The target is DNA-directed RNA polymerase subunit Rpo5 from the DPANN group: MEVLIKLLEHDLIPKHEILTPEGAEAVLKKYGVTRELMPQIKEKDPAIEEMKAKPGDIIKITRNNPVTGKSYYYRVVIEG

The starting antibody Fv, numbered sequentially along each chain: VH: QITLKESGPTLVKPTQTLTLTCTFSGFSLDTVEIGVSWIRQPPGKALEWLASIYSYDTKDYNPSLKSRLTVTKDTSKNQVVLTMTNMDPVDTATYYCARSDYQSFDYWGQGTLVTVSS VL: DIQMTQSPSSLSTSVGDRVTITCRASQDIDWLLAWYQQKPGKAPKLLIYDASNLQSGVASRFSGSGSGTDFTFTISSLQPEDVATYFCQQVFLIPDTFGQGTKLEIK

Predicted complex (target, then binder):
Amino acid sequence: MEVLIKLLEHDLIPKHEILTPEGAEAVLKKYGVTRELMPQIKEKDPAIEEMKAKPGDIIKITRNNPVTGKSYYYRVVIEG
Amino acid sequence: QITLKESGPTLVKPTQTLTLTCTFSGFSLDTVEIGVSWIRQPPGKALEWLASIYSYDTKDYNPSLKSRLTVTKDTSKNQVVLTMTNMDPVDTATYYCARSDYQSFDYWGQGTLVTVSS
Amino acid sequence: DIQMTQSPSSLSTSVGDRVTITCRASQDIDWLLAWYQQKPGKAPKLLIYDASNLQSGVASRFSGSGSGTDFTFTISSLQPEDVATYFCQQVFLIPDTFGQGTKLEIK
């Protein structure tokens, strides 16, 4: 897989993963935030649908960053 | 090649509802992780994010304005519509639509100034 | 809401000089910060995303660094066309928030 492809194509689908309950708690505690402050993603979104995520789950989204090694952000799953 | 353009009224009266349309080209809203956001800028002041809508109709609203905002899309027409109710003179601003990829707003429309005055 | 505080609010310097603008977040936002350039009467233009990644088509004299709460934007050698207002933006939590901007001028 070539790192250069990420630099040239912004619409590539990044890695999505469901955090464990312990991982989700750690993220909320680390940043002092609640699920209501997080950007959302619907449970039937093609990016996560096969993962069978449930409303309230936290999704970690990881993109490769050639300078910092990786970048990531979080979304909370909602119905739909 | 990617472009966005805002359209709608430039003058509204207090209490009226503002409806703005973003028409875009060069990308599609049926692409995963791609969305359109609305941002405004009062004259001489900082930018303020209003709302975002993504390819599978996921919507995020600024909590301070959520009761007044509705964002919708028509993917086949490459359009996103923002509705903001109960306009007030403090809402006078330039309104922008921009393409969003969760990391930034990488392409912006030229903006449209909306003045709220009696 | 996460507040973004920029410093300085304005800056006047000479062509060829190194320019440094800072942005501080009111809480940890990892690398989820962008930098924009806005010229009078124009929409913002994305320069840097994820704190340090240069947007395609942006001149290499622009750079960004930092993580957590403290971020730096640098122009290595100021050019006349760089006269503008520069803004940072956090994209970690809703609402997305922007700094108040730094107006950059040439002496």
């Amino acid at each position: 897989m070539e790192v250069l492809i990420k630099l040239l194509e912004h619409d590539l689908i990044p890695k999505h993963e469901i955090l464990t309950p312990e991982g989700a708690e750690a993220v909320l505690k680390k940043y002092g935030v609640t699920r209501e402050l997080m950007p959302q993603i619907k449970e039937k979104d093609p990016a996560i649908e096969e993962m069978k995520a449930k409303p309230g789950d936290i999704i970690k989204i990881t993109r490769n960053n050639p300078v910092t090694g990786k970048s990531y952000y979080y979304r909370v799953v909602i119905e739909g | 090649q990617i472009t966005l353009k805002e359209s709608g009224p430039t003058l509204v009266k207090p209490t009226q509802t503002l409806t703005l349309t973003c028409t875009f080209s060069g990308f599609s809203l049926d692409t995963v992780e791609i969305g359109v956001s609305w941002i405004r800028q009062p004259p001489g002041k900082a930018l303020e994010w209003l709302a975002s809508i993504y390819s599978y109709d996921t919507k995020d609203y600024n909590p301070s304005l959520k009761s007044r905002l509705t964002v919708t899309k028509d993917t086949s027409k490459n359009q996103v519509v923002l509705t903001m109710t109960n306009m007030d003179p403090v809402d006078t601003a330039t309104y922008y639509c921009a393409r969003s990829d969760y990391q930034s707003f990488d392409y912006w429309g030229q903006g449209t100034l909306v003045t709220v005055s009696s | 809401d996460i507040q973004m505080t920029q410093s300085p609010s304005s800056l006047s310097t000479s062509v060829g000089d190194r320019v440094t603008i800072t942005c501080r977040a009111s809480q940890d936002i990892d690398w989820l910060l962008a930098w924009y350039q806005q010229k009078p009467g124009k929409a913002p233009k994305l320069l840097i995303y994820d704190a340090s990644n240069l947007q395609s088509g942006v001149a290499s004299r622009f750079s960004g660094s930092g993580s957590g709460t403290d971020f730096t934007f640098t122009i290595s050698s100021l050019q006349p066309e760089d006269v503008a207002t520069y803004f940072c933006q956090q994209v970690f939590l809703i609402p997305d928030t922007f700094g108040q901007g730094t107006k950059l001028e040439i002496k």

All structures and binding outcomes here are computer predictions, and none has been measured.

The first mutant, VH V32S + VL V91K, ranks far higher than the starting design and becomes the parent. In CDR-H1, the valine lies against target I13, whereas the serine hydrogen-bonds to target D45. VH Q103 and VL D50 also gain hydrogen bonds to target Y73, while VH E33 lets go of target P14 and H16. Neither residue at VL 91 makes a lasting contact, so the serine offers the more visible explanation, but the two replacements are not tested separately.

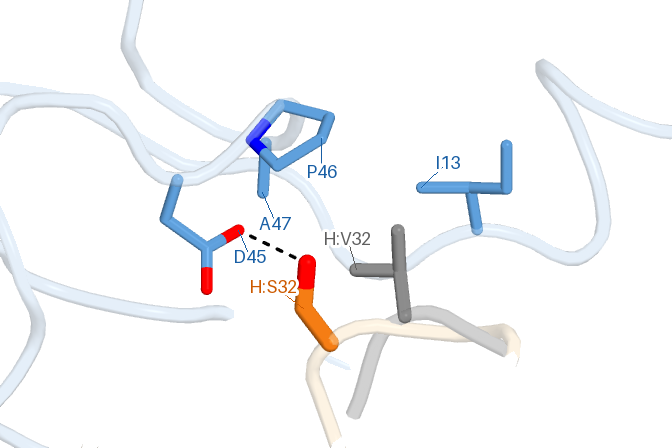
VH V32S, with the old side chain in gray, the new one in orange, and target I13, D45, P46 and A47 in blue. In every panel, a dashed line is a polar contact in that particular model; a bond that most other predictions lack is treated as absent in the text.

With VH T58H + VH D60Y, the modelled interaction gets much weaker. In the parent, these CDR-H2 residues hydrogen-bond to the target backbone, VH T58 at K42 and VH D60 at Q40. The mutant docks differently: the histidine finds no stable partner, and the tyrosine meets target I18, P21 and D57. The larger rings probably cannot reproduce the close fit of the short polar side chains.

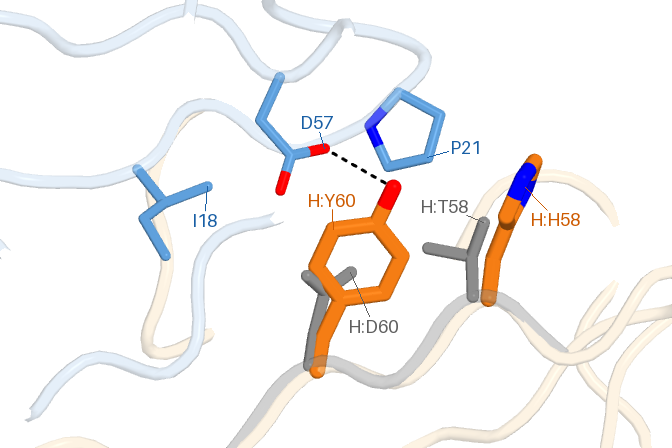
VH T58H + VH D60Y near target I18, P21 and D57, with the parent overlaid on the new pose.

VH Y102F + VL D28G ranks lower than the parent. The phenylalanine in CDR-H3 keeps the tyrosine's contacts with target I61, Y73 and R75, but the glycine in CDR-L1 gives up most of the aspartate's contact with target Y31. That loss may be the cost, although the missing tyrosine hydroxyl could also contribute.

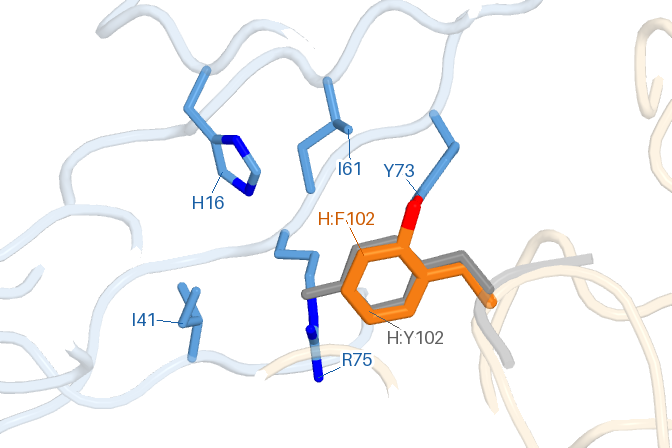
VH Y102F among target I61, Y73 and R75.

The mutant VH S32K + VH E33N ranks far lower. It removes both the serine's hydrogen bond to target D45 and the glutamate's salt bridge with target R63, and no reliable docking is predicted. The lysine's length or the loop's shift toward positive charge could be responsible, but there are no trustworthy new contacts to judge by.

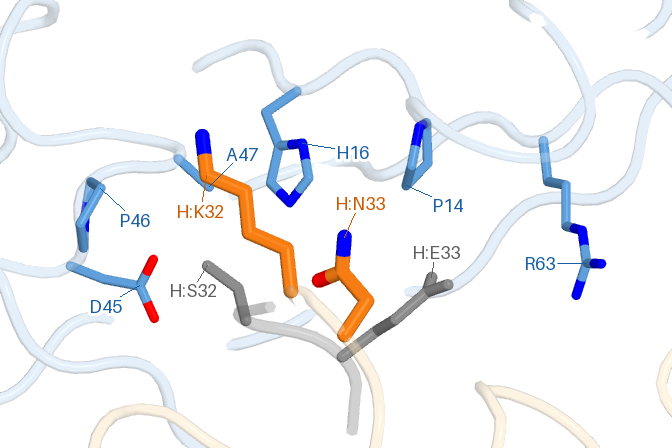
VH S32K + VH E33N with target H16, D45 and R63.

Combining VH S32G + VL L32V weakens the modelled interaction. Glycine has no hydroxyl to offer target D45, so that hydrogen bond disappears, and VH T58 also slips off target I41. The valine still rests on target Y73, as the leucine does. The contacts point toward the loss of the serine, without ruling out an effect of the shorter VL side chain.

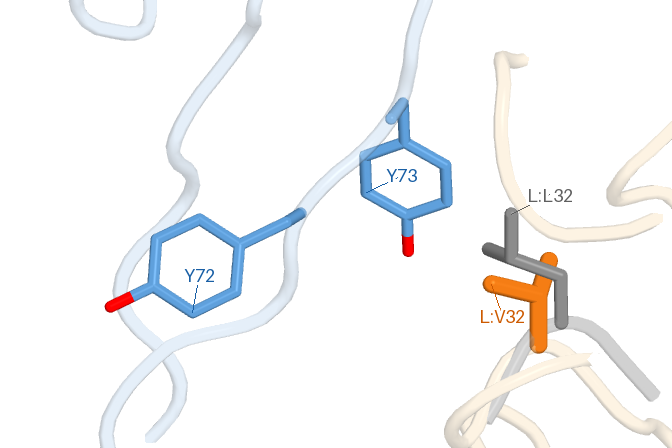
VL L32V beside target Y72 and Y73.

VH Y102E + VL L93I ranks about level with the parent, which is kept. The glutamate gives up the ring's contacts with target I61 and R75, stays against target Y73 and forms a salt bridge with target R63. The isoleucine touches target V33 just as the leucine does. The new charge pair may make up for the lost aromatic packing.

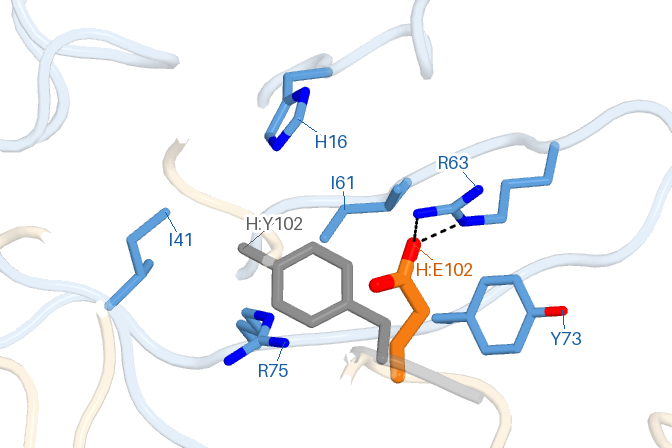
VH Y102E with target I61, R63, Y73 and R75.

The single replacement VL N53Y ranks lower. The asparagine in CDR-L2 hydrogen-bonds to target N65, while the tyrosine only leans against target N65 and P66. Ring packing seems a poor substitute for a hydrogen bond on this polar stretch.

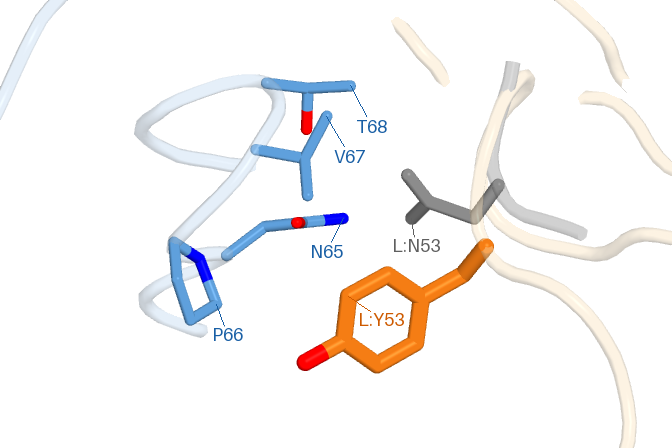
VL N53Y next to target N65, P66, V67 and T68.

With VL D96R, the modelled interaction gets stronger, and this mutant becomes the parent. The aspartate in CDR-L3 has no persistent contact and the arginine only grazes target P39, so direct contact explains little. Elsewhere, target R75 exchanges its packing with VH Y102 for a salt bridge with VH E33 and a hydrogen bond to the backbone of VH S32. The charge reversal may act indirectly, by changing how the neighbouring loops settle.

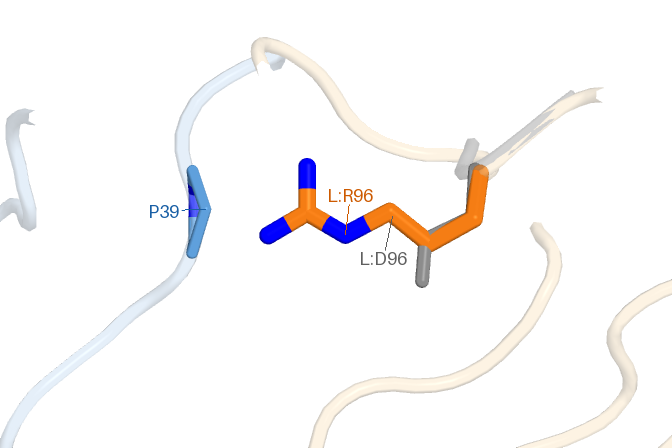
VL D96R and target P39.

VH D57Y ranks far lower than this new parent. The aspartate in CDR-H2 forms a salt bridge with target K42, which the uncharged tyrosine hardly reaches. The bridge between VL D50 and target R63 is lost as well. Because the replacement stands alone, it suggests that a negative charge facing target K42 is important.

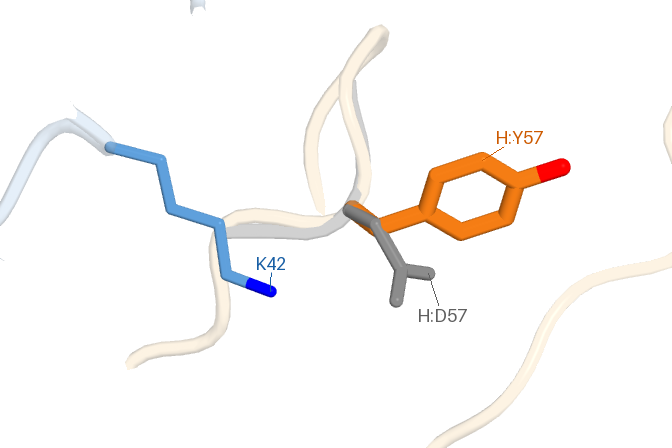
VH D57Y beside target K42.

For VH S32Y + VH Y56V, the modelled interaction is much weaker. In the parent, the serine hydrogen-bonds to target D45 and R75, and the tyrosine covers target D45 and P46. The mutant cannot be placed on the target with any certainty. Crowding at VH 32 and loss of the ring at VH 56 are both plausible causes.

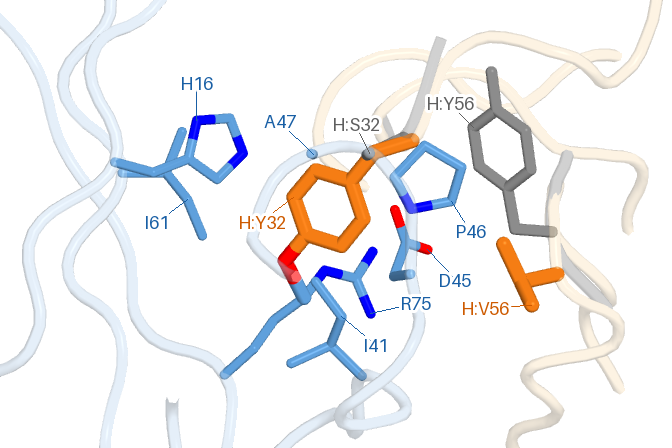
VH S32Y + VH Y56V with target D45, P46, A47 and R75.

VL D28Q puts the design lower in the ranking. Aspartate and glutamine both sit against target Y31, so the local contact does not account for the drop. Farther away, target R63 loses its salt bridge with VL D50, though it also escapes the nearby positive charge of VL K91.

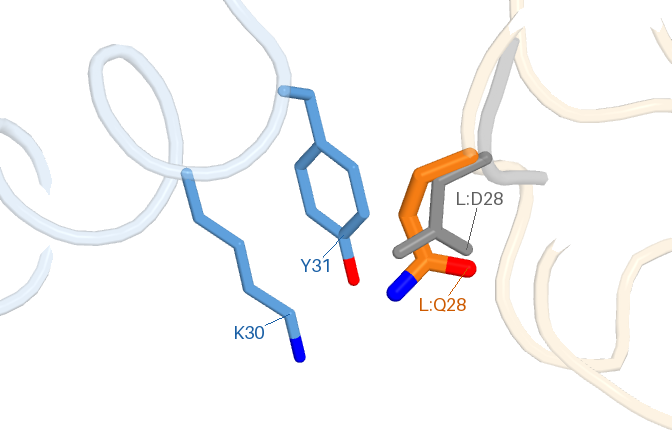
VL D28Q near target K30 and Y31.

The replacement VL L32Y makes the modelled interaction much weaker. The tyrosine keeps the leucine's contact with target Y73 and adds packing on target Y72, plus a hydrogen bond to its backbone. However, VH S32 loses its bonds to target D45 and R75, and VL D50 no longer packs against target S71. The larger ring may shift the whole Fv, gaining local contacts at the expense of more valuable ones.

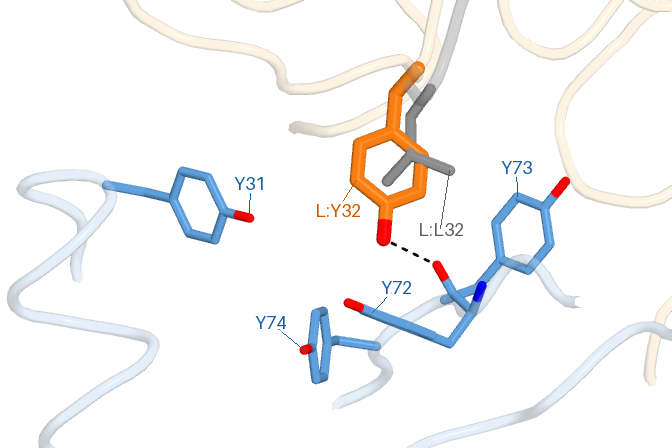
VL L32Y among target Y31, Y72, Y73 and Y74.

VL S52T ranks lower than the parent. Serine and threonine each just brush target T68 from CDR-L2, and the contacts do not show why the extra methyl group matters.

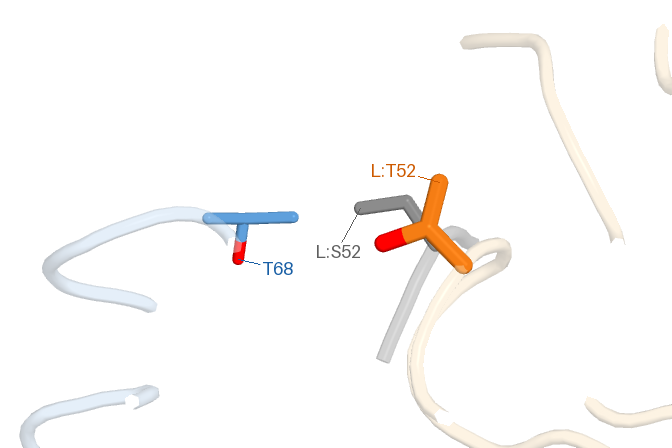
VL S52T and target T68.

The VH Y56I mutant falls far lower in the ranking. The tyrosine lies over target D45 and P46, whereas the isoleucine leaves the proline, touches target K42 and D45, and bonds to that lysine through its own backbone. The VH S32 hydrogen bond to target D45 and the VH D57 salt bridge with target K42 both break. A flat ring suits a proline surface, and here it probably also keeps the neighbouring polar pairs aligned.

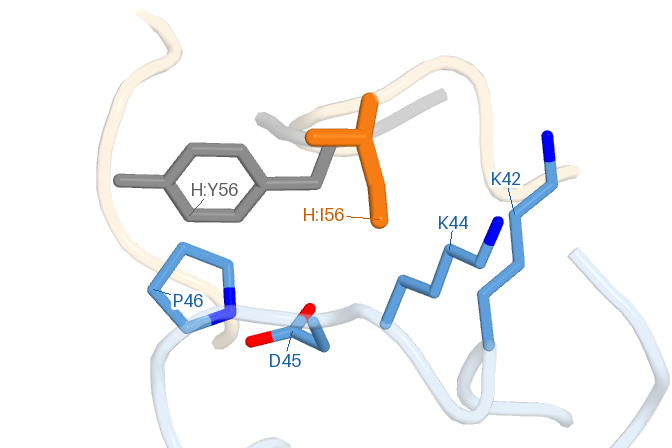
VH Y56I with target K42, K44, D45 and P46.

With VH Q103Y + VL D30M, the modelled interaction weakens greatly. The tyrosine retains the glutamine's packing on target P39 and Y73 and adds a hydrogen bond to target R75. The methionine touches target Y31 and Y74 but lacks the aspartate's hydrogen bond to Y31, and VL D50 loses its packing on target S71. Either added bulk or the lost polar contact could be the cause.

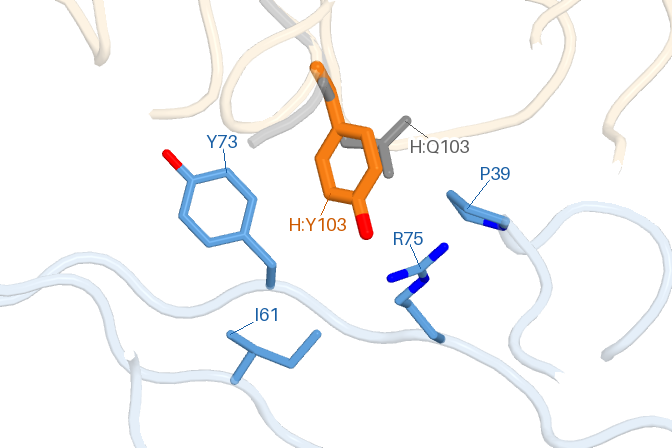
VH Q103Y among target P39, I61, Y73 and R75.

VH D57S + VL L93Y ranks far lower. The serine cannot keep the salt bridge with target K42, and the Fv adopts another pose. Where the leucine nestles against target V33, L37 and M38, the tyrosine ends up on target E17, L19 and K60. The result agrees with a need for an acid at VH 57, although the tyrosine may also fit the hydrophobic patch poorly.

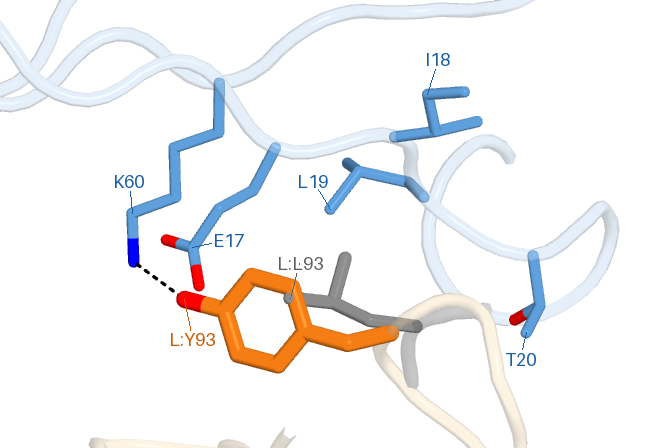
VL L93Y near target E17, L19 and K60, with the parent overlaid on the new pose.

VL W31M + VL N53K strengthens the modelled interaction and is carried forward. The methionine keeps the tryptophan's contact with target Y72 and also reaches target S71. The asparagine touches target N65 and hydrogen-bonds to target T68, while the lysine bonds to the backbone of both target T68 and K70. Framework residue VL Y49 gains a hydrogen bond to target T68 too. A flexible amine suits backbone carbonyls, but either replacement may supply the gain.

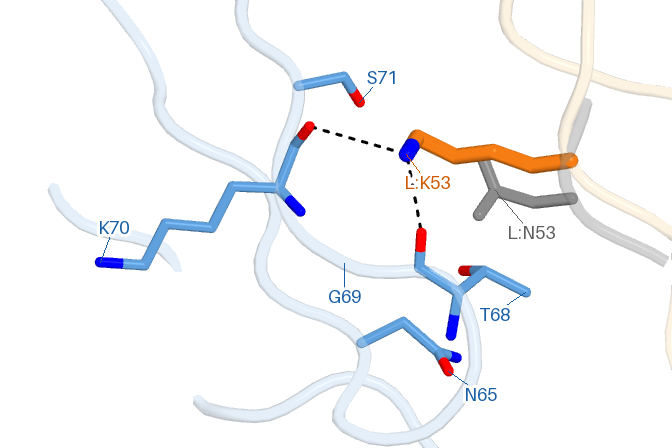
VL N53K beside target N65, T68, G69, K70 and S71.

The best design overall carries VH V32S + VL W31M + VL N53K + VL V91K + VL D96R. It ranks far higher than the start, and its interface is predicted with confidence.

Its sequence: VH: QITLKESGPTLVKPTQTLTLTCTFSGFSLDTSEIGVSWIRQPPGKALEWLASIYSYDTKDYNPSLKSRLTVTKDTSKNQVVLTMTNMDPVDTATYYCARSDYQSFDYWGQGTLVTVSS VL: DIQMTQSPSSLSTSVGDRVTITCRASQDIDMLLAWYQQKPGKAPKLLIYDASKLQSGVASRFSGSGSGTDFTFTISSLQPEDVATYFCQQKFLIPRTFGQGTKLEIK

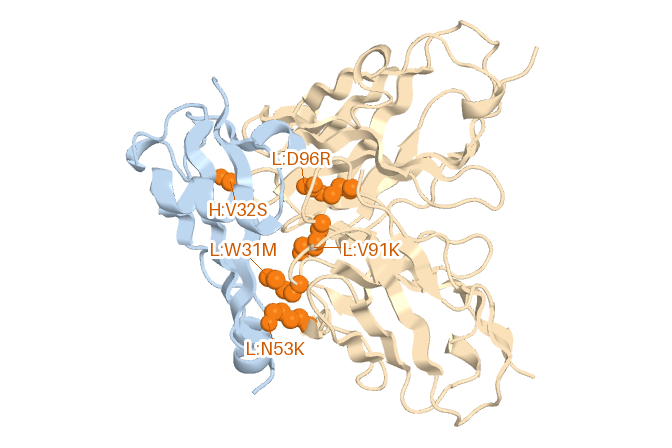
The whole final complex, with the target in pale blue, the binder in pale orange and side chains that differ from the start as orange spheres.

The predictions favor a closely fitted set of VH residues along the target stretch from Q40 to P46. These are a small hydrogen-bonding serine at VH 32 for target D45, an aromatic ring at VH 56 over target P46, and an acid at VH 57 facing target K42. Short polar residues at VH 58 and VH 60, tested only together, bond to the target backbone. Nearby, VH E33 pairs with target R75, while VH D101 and VL D50 pair with target R63. VH 102 appears more tolerant, accepting glutamate alongside VL L93I.

On VL, the favored residues are aspartates at 28 and 30 against target Y31, leucine at 32 on target Y73, and an aliphatic side chain at 93 by target V33 and L37. At VL 53, a flexible hydrogen-bond donor fares better than tyrosine, with lysine ranking highest in combination with VL M31. Arginine is preferred to aspartate at VL 96, whereas the separate value of VL K91 is unknown.

The predictions argue against losing the charge at VH 57 or the ring at VH 56, and against putting large rings in place of smaller interface residues. Even conservative replacements at VL 28 and VL 52 rank lower. An added contact is best judged by what happens across the whole interface, especially to the bonds with target K42, D45 and R63.